# Shaping a minibinder against a CBM2 domain

The target is a CBM2 domain-containing protein from Micromonosporaceae, and the binder is an 82-residue minibinder. Every structure and effect here comes from prediction, with no binding measured.

Target sequence: MGAWSVDTPDVRGTYRVVQSFRDGFIGEILIKNTAGSDRAWTVRLDFPAGVGELRNQWLEGQPQPVFTQVDGEFVWRSTVDVRPGSTVSLRFQFGRVNAAPVPSVCTVNDAPCAFP

Starting binder: MLREFYDYLKNNSFEEAYKKFGKEKFKEFYRKMKEEGVISADLADFYIKMAEKIDSSGYYIMGGENHKNWILEKLEEYFERQ

Here is the predicted structure of the unmutated complex.
């Protein structure tokens, strides 16, 4: 065995809906670095058809990531690494959704997000 | 007061607005939008709570161009109803 596990992601995301409103919702991907050193991160997020427009996005209390949209998929790239054992909270507001606001794509550094 | 907020956002970034108006005025803007029905009450309450975190460094900015454009759209709809 090496000094680390190649089967265990060192940066993990957890998706949740922070609050639902009649005209939309605010979601969160909580990003945790479980490695022994600083880690950069990339989030990819998408939803099934019928999701409202992206109305807001931010990294809570942290230097803001670079946000882009590629082929309809929402992508954030960190600008400051996450320290070992630390978390950062990526939040976003979408408009009204005709179905449950459950992502069709949610990854952090290509690892699937957990859902609580 | 909402016309002042709108006019400023029309010509400036959301970050510039935070610097111009500061935390207390931003809370007032969201409270007024709640009061006037510009956005839903629950969403306004969420943003009022978030506005407590505004600081001069910009690390507690809770909006960018998407948010600015959406707020402008909602205020325009409101002004058309007047």
């Amino acid at each position: 065995m090496g000094a680390w596990s190649v089967d265990t992601p060192d940066v993990r995301g957890t998706y949740r809906v922070v609050q639902s409103f009649r005209d939309g919702f605010i979601g969160e991907i909580l990003i945790k670095n479980t490695a022994g050193s600083d880690r950069a991160w990339t989030v990819r997020l998408d939803f099934p058809a019928g999701v409202g427009e992206l109305r807001n996005q931010w990294l809570e209390g942290q230097p803001q990531p670079v946000f882009t949209q590629v082929d309809g998929e929402f992508v954030w790239r960190s600008t400051v690494d996450v320290r070992p054992g630390s978390t950062v909270s990526l939040r976003f507001q979408f408009g009204r959704v005709n179905a449950a606001p459950v992502p069709s794509v949610c990854t952090v550094n290509d690892a699937p997000c957990a859902f609580p | 007061m909402l016309r002042e907020f709108y006019d400023y956002l029309k010509n400036n970034s959301f970050e510039e607005a935070y610097k111009k108006f500061g935390k207390e005025k931003f809370k007032e803007f969201y409270r007024k939008m709640k009061e006037e029905g510009v956005i839903s009450a629950d969403l306004a309450d969420f943003y009022i709570k978030m506005a407590e975190k505004i600081d001069s460094s910009g690390y507690y900015i809770m909006g960018g161009e998407n948010h600015k454009n959406w707020i402008l759209e909602k205020l325009e709809e409101y002004f058309e109803r007047q």

The target's site spans strands and adjoining loops. Its Phe21, Ile26 and Trp58 offer hydrophobic surface, Asn56 and Gln93 offer hydrogen bonds, and Asp23, Arg55 and Glu60 carry charge. The binder approaches with helix 4, helix 5 and the loop between them.

All edits are to the binder. Each mutant is made from, and compared with, the incumbent: the best design so far.

## 1. K53H+N66D+W70S

In helix 4, Lys53 forms a salt bridge with target Glu60. In helix 5, Asn66 rests against target Leu54, and Trp70 against target Arg55 and Gln93.

Computed binding goes down sharply, and no reliable pose emerges. Losing a charge pair and a broad aromatic contact together may be responsible.

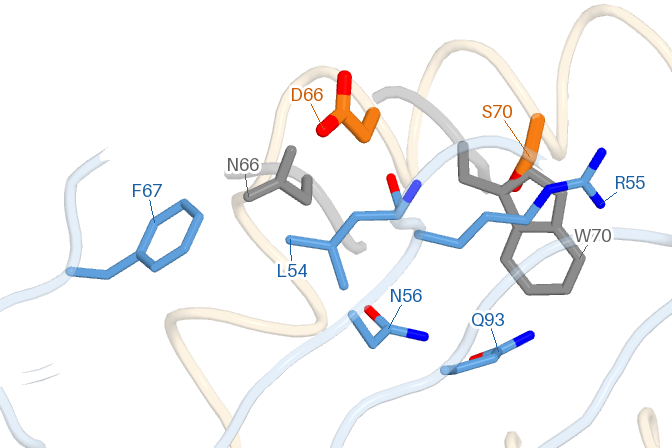
N66D+W70S near target Leu54, Arg55 and Gln93, with old side chains gray, new ones orange and target residues blue. These views use one predicted model apiece and draw its polar contacts as dashes; the discussion ignores those that don't recur across predictions.

## 2. M62F+G64T+W70D

In the loop, Met62 grazes target Asn56 and Trp58, while Gly64 has no lasting partner. Trp70 lies against target Arg55 and Gln93.

The predicted effect is positive, making this the incumbent. In a shifted pose, Thr64 hydrogen-bonds to the target backbone at Leu54 and Arg55, while Phe62 only brushes target Asn56. Asp70 forms a salt bridge with target Arg55, although it also nears target Asp23. The new polar bonds plausibly outweigh that repulsion.

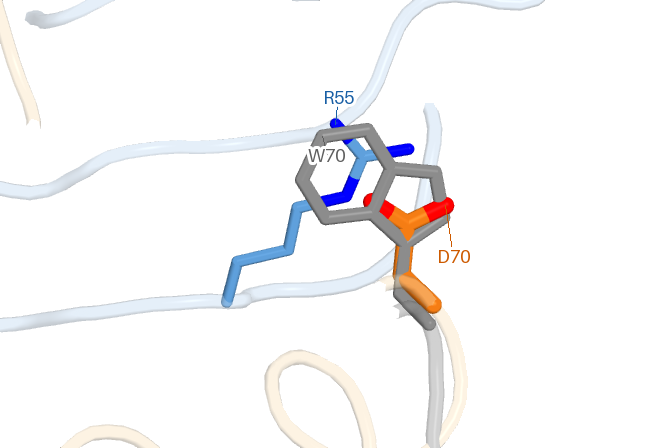
W70D beside target Arg55, with the old binder overlaid on the new pose.

## 3. D42E+F62V+K74R

Asp42 in helix 4 contacts target Phe21, Phe62 brushes target Asn56, and Lys74 in helix 5 pairs with target Asp23 near target Arg55.

The modelled interaction gets much weaker, leaving no dependable pose. Both charges are preserved, so the contacts offer no clear explanation.

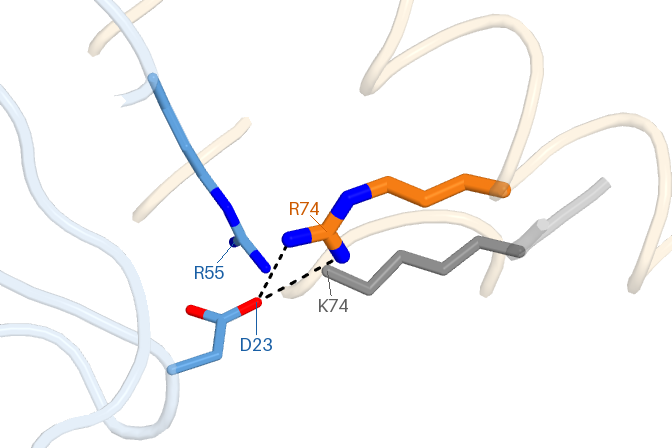
K74R with target Asp23 and Arg55.

## 4. I61S+N66L

Loop residue Ile61 skims target Asn56. Asn66 hydrogen-bonds to target Glu53 and the backbone of target Leu54.

Computed binding goes up, and both edits carry forward. The pose shifts: Ser61 hydrogen-bonds to the backbone of target Gly61, and Leu66 settles against target Leu54 and Asn56. Binder Phe62 now reaches target Trp58 and bonds through its backbone to target Asn56. A small polar residue at 61 may let the loop seat better.

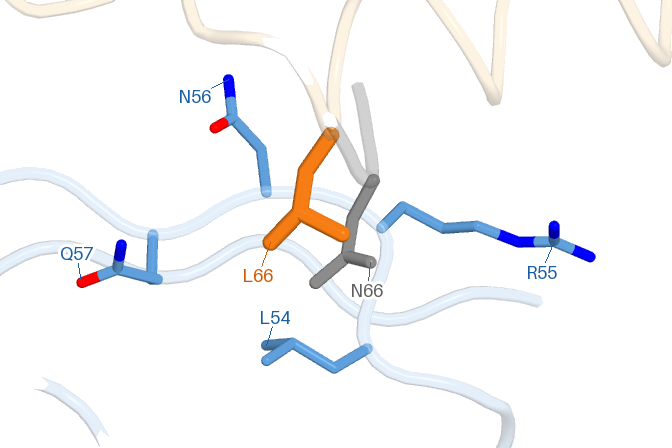
N66L near target Leu54 and Asn56, with the old binder overlaid on the new pose.

## 5. F62V+H67E+D70Q

Phe62 engages target Asn56 and Trp58, His67 in helix 5 grazes target Arg55 and Asn56, and Asp70 pairs with that arginine.

The predicted effect is strongly negative, and the binder cannot be placed confidently. Neutral glutamine cannot keep the salt bridge and valine lacks the ring; either loss could matter.

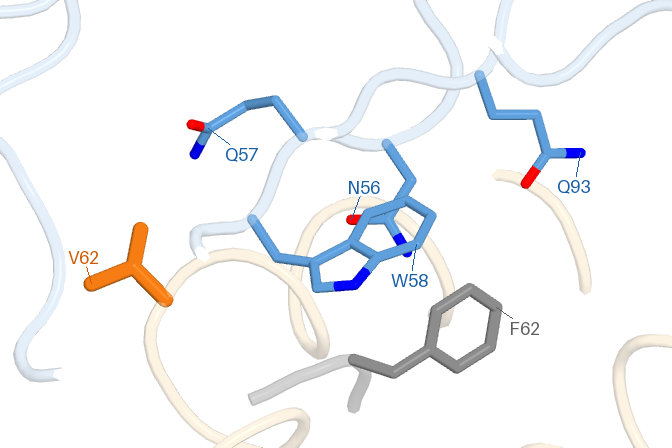
F62V near target Asn56 and Trp58, overlaid on the incumbent's pose.

## 6. D42A+E73D+K74P

Asp42 touches target Phe21. In helix 5, Glu73 forms a salt bridge with target Arg55, and Lys74 sits near the same positive charge.

Computed binding falls steeply, with no trustworthy pose. Proline probably disturbs the helix, and the shorter aspartate may struggle to reach the arginine.

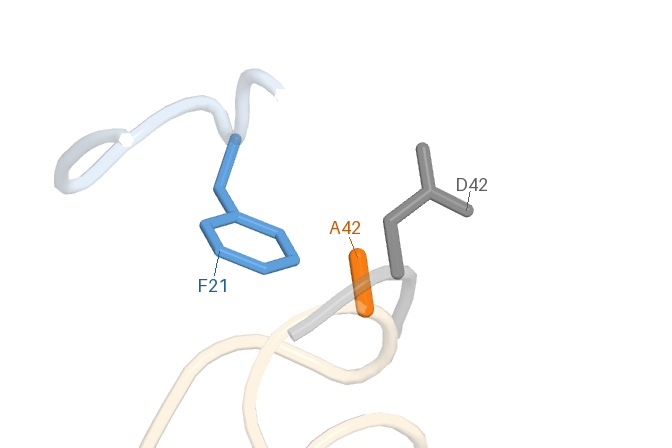
D42A beside target Phe21.

## 7. F62M+L66N+D70W

Three positions return to their starting residues. At present Phe62 contacts target Trp58, Leu66 covers target Leu54 and Asn56, and Asp70 pairs with target Arg55.

The modelled interaction becomes far weaker. Met62 makes only glancing contact, Asn66 retains target Leu54, and Trp70 lies against target Arg55 and Gln93. Its bulk apparently cannot make up for the lost salt bridge and packing.

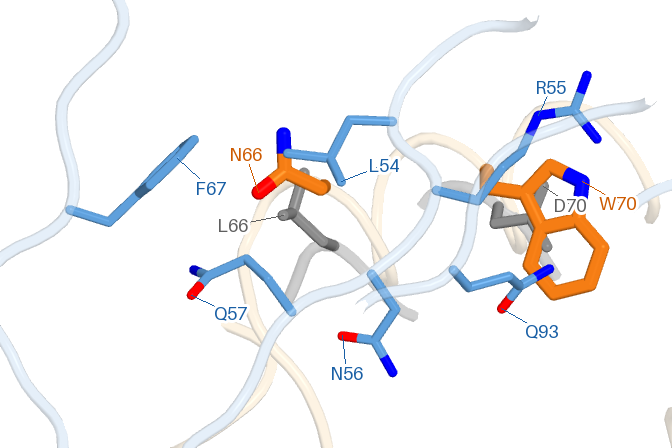
L66N+D70W with target Leu54, Arg55 and Gln93.

## 8. F46V+S61Y+D70K

Phe46 in helix 4 nestles among target Phe21, Ile26 and Trp58. Ser61 bonds to target Gly61, and Asp70 to target Arg55.

A large drop in computed binding follows, without a reliable pose. Valine likely underfills the hydrophobic patch, while lysine would repel the arginine.

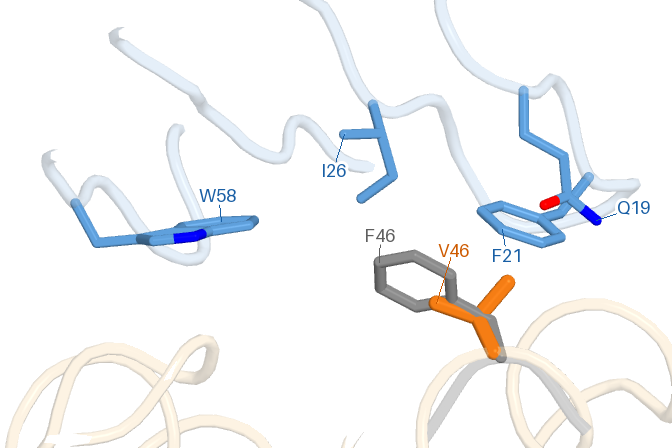
F46V among target Phe21, Ile26 and Trp58, overlaid on the incumbent's pose.

## 9. I39Q+L43Y+F46T

Ile39, in the loop before helix 4, skims target Asp23. Leu43 contacts target Phe21 and Asp23, and Phe46 covers the hydrophobic patch.

Here the predicted effect is heavily negative, and the pose is unresolved. Small, polar threonine seems a poor substitute for the ring, though its effect is not isolated.

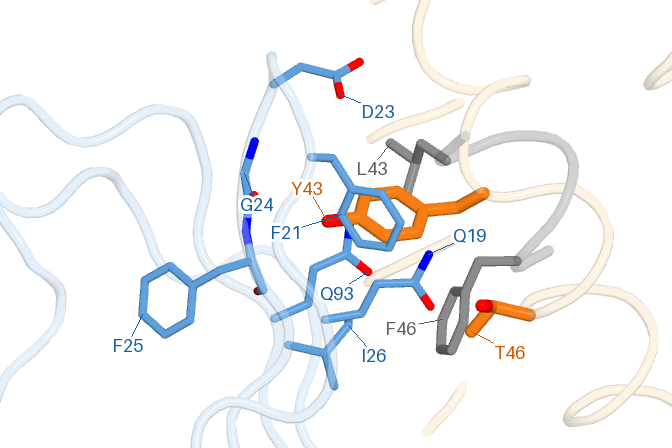
L43Y+F46T near target Phe21, Asp23 and Ile26, overlaid on the incumbent's pose.

## 10. S61V+F62M+T64N

Within the loop, Ser61 bonds to target Gly61, Phe62 leans on target Trp58, and Thr64 both touches and bonds to target Asn56.

Computed binding goes down. Asn64 keeps the hydrogen bond, but Val61 merely brushes target Gln64 and Met62 has no steady partner. The missing serine hydroxyl and aromatic ring are likely causes.

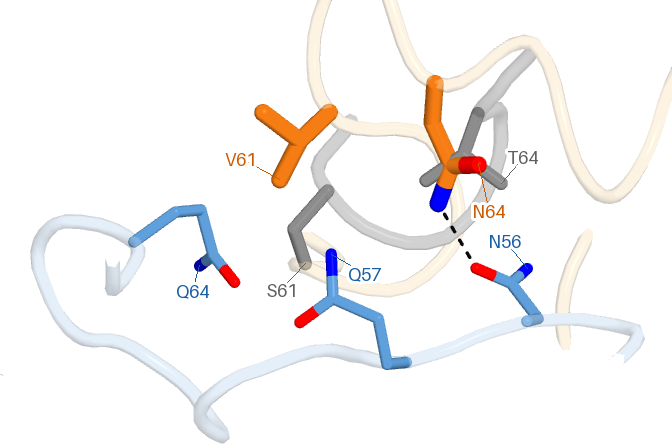
S61V+T64N near target Asn56 and Gln64, with the old binder overlaid on the new pose.

## 11. M50E+F62Y+H67Q

Met50 in helix 4 and Phe62 both contact target Trp58. His67 lightly touches target Arg55 and Asn56.

The modelled interaction weakens greatly. Gln67 bonds to both those neighbours, but Glu50 and Tyr62 hold no steady contact, and binder Glu73 loses its salt bridge. The added hydrogen bonds apparently cannot compensate.

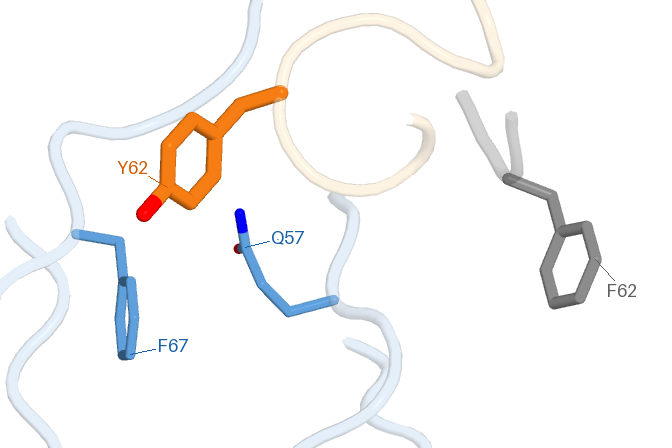
F62Y near target Gln57 and Phe67, with the old binder overlaid on the new pose.

## 12. M50R+F62T+D70G

Met50 and Phe62 rest on target Trp58, while Asp70 pairs with target Arg55.

Computed binding drops a long way. In a shifted pose, Arg50 takes over target Glu60 from binder Lys53, Thr62 meets target Gln64, and Gly70 scarcely reaches target Arg55. Loosening the hold on both tryptophan and arginine probably explains the drop.

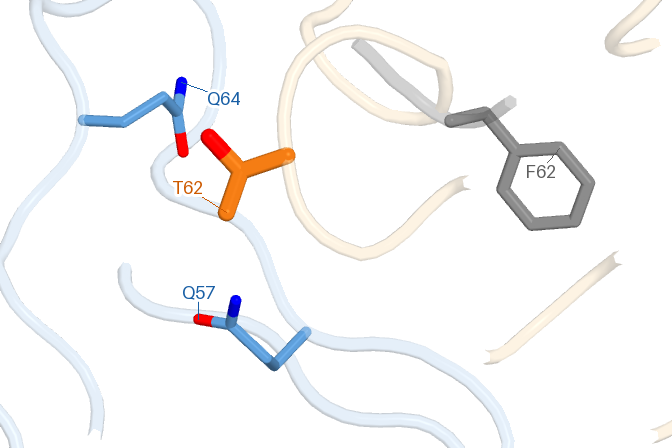
F62T near target Gln57 and Gln64, with the old binder overlaid on the new pose.

## 13. M50Q+S61I+L66N

Met50 touches target Trp58, Ser61 bonds to target Gly61, and Leu66 spans target Leu54 and Asn56.

The predicted effect is large and negative. Ile61 takes binder Phe62's contacts with target Asn56 and Trp58, suggesting an unfavorable loop rearrangement. Asn66 keeps only target Asn56, and Gln50 grazes target Glu60, which loses its salt bridge.

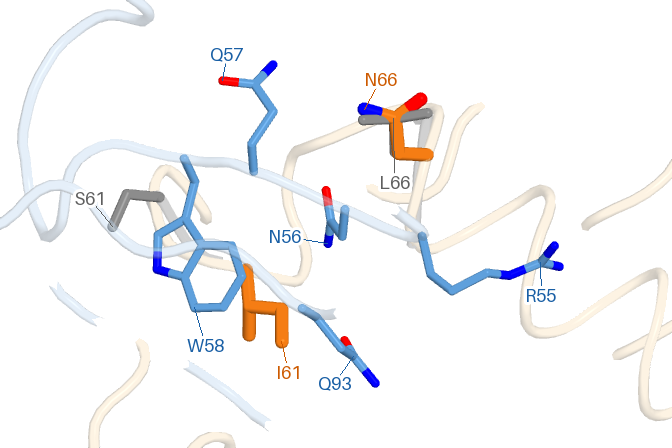
S61I+L66N near target Asn56 and Trp58, with the old binder overlaid on the new pose.

## 14. L43N+S61F+D70Y

Leu43 lies against target Phe21 and Asp23, Ser61 bonds to target Gly61, and Asp70 pairs with target Arg55.

The modelled interaction gets weaker. As the pose shifts, Asn43 bonds to target Asp23 and Gln93, and Tyr70 touches the arginine without pairing charges. Phe61 takes over binder Phe62's contacts, so bulk at 61 seems to replace packing rather than add it.

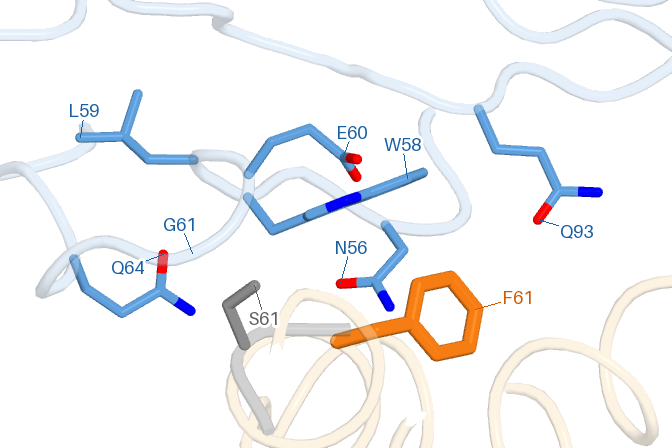
S61F with target Asn56, Trp58 and Gly61.

## 15. Y18Q+Y47F+M50E

Tyr18 in helix 2 has no steady target contact. In helix 4, Tyr47 hydrogen-bonds to target Gln93 and Met50 touches target Trp58.

Computed binding goes up, and this mutant becomes the incumbent. Phe47 rests against target Gln93, binder Leu66 gains target Arg55, and Gln18 stays unengaged. Glu50 sits near the like charge of target Glu60, so the contacts explain the gain poorly. M50E also appeared in mutant 11 and may simply be tolerated here.

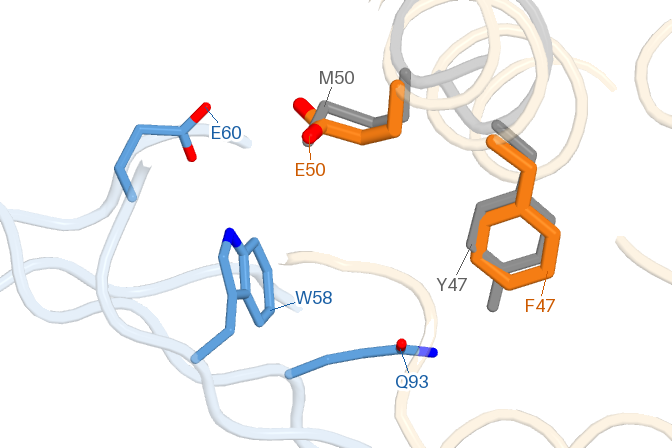
Y47F+M50E with target Trp58, Glu60 and Gln93.

## 16. F46L+E50D+D70S

Phe46 covers the hydrophobic patch, Glu50 lies near target Glu60, and Asp70 pairs with target Arg55.

The predicted effect is severely negative, with no credible pose. Leucine may not match the ring's shape, but removing the charge at 70 could equally be responsible.

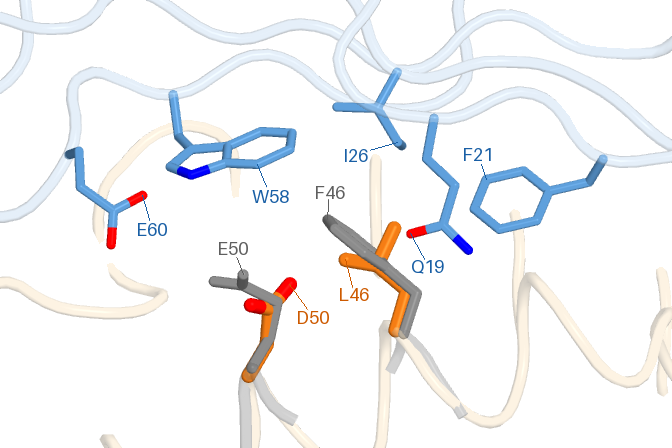
F46L+E50D near target Phe21, Trp58 and Glu60, overlaid on the incumbent's pose.

## 17. L43A+S61H+K74Q

Leu43 contacts target Phe21 and Asp23. Ser61 now touches target Trp58 and bonds to the target backbone at Leu59 and Gly61. Lys74 lies near target Arg55.

Computed binding goes far down. Ala43 keeps only target Phe21, His61 moves to target Gln62 and Gln64, and Gln74 disengages. Lost loop hydrogen bonds probably outweigh any relief from repulsion.

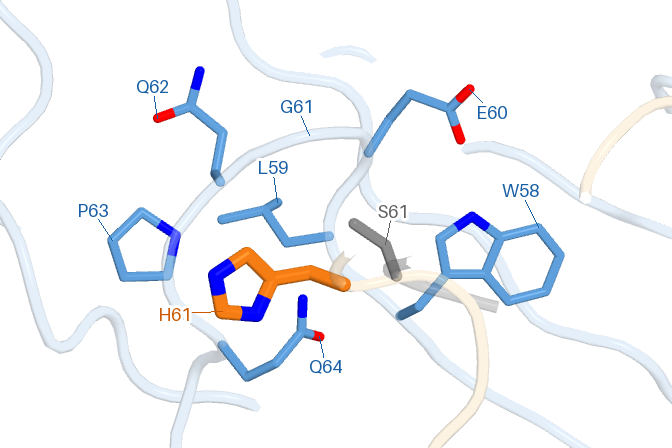
S61H with target Leu59, Gly61, Gln62 and Gln64.

## 18. L43F+Y59R+K74R

Leu43 sits against target Phe21 and Asp23, loop residue Tyr59 skims target Gln62, and Lys74 neighbours target Arg55.

The modelled interaction is much weaker. Arg74 pairs with target Asp23, but Phe43 makes only faint contact and Arg59 has no stable partner. Binder Ser40 loses target Arg22 and Asp23, perhaps because the larger ring displaces that end of helix 4.

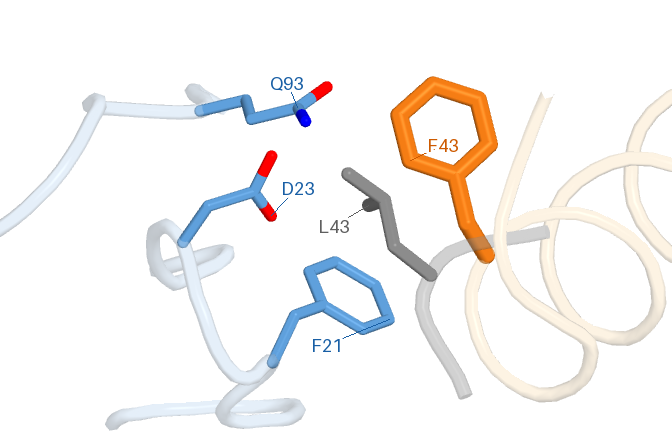
L43F with target Phe21, Asp23 and Gln93.

## What this target wants

The best design is mutant 15, carrying Y18Q+Y47F+M50E+I61S+M62F+G64T+N66L+W70D. Its computed binding is far above the starting design's, and its interface is confidently predicted.

Final binder: MLREFYDYLKNNSFEEAQKKFGKEKFKEFYRKMKEEGVISADLADFFIKEAEKIDSSGYYSFGTELHKNDILEKLEEYFERQ

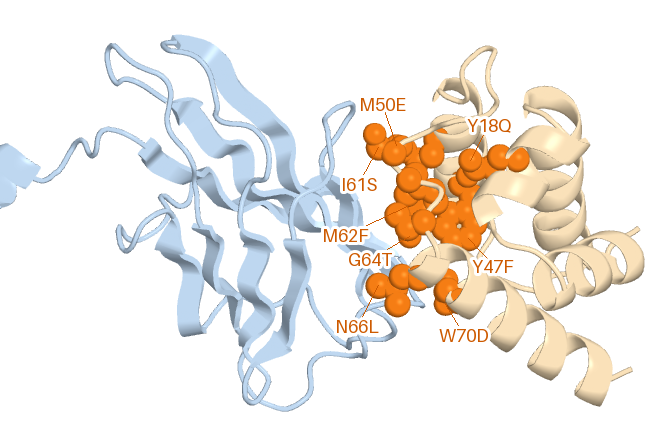
The final complex, with the target pale blue, the binder pale orange and side chains changed from the start as orange spheres.

Because edits always came in groups, preferences at single positions are inferences. On binder helix 4, the predictions favor aromatic Phe46 over target Phe21, Ile26 and Trp58, with medium-sized Leu43 alongside, Phe47 against target Gln93 and positive Lys53 opposite target Glu60.

In the binder loop, they favor small, polar Ser61 for bonding to the target backbone, Phe62 against target Trp58, and Thr64 bonding to target Asn56. On helix 5, they favor hydrophobic Leu66 against target Leu54, and acidic Asp70 and Glu73 around target Arg55.

The predictions disfavor mutants that shrink binder position 46, enlarge 61, replace Leu43 or Phe62, remove the negative charge at 70, or put proline in helix 5. An extra salt bridge or hydrogen bond is no guarantee of stronger predicted binding when existing contacts are lost to make it.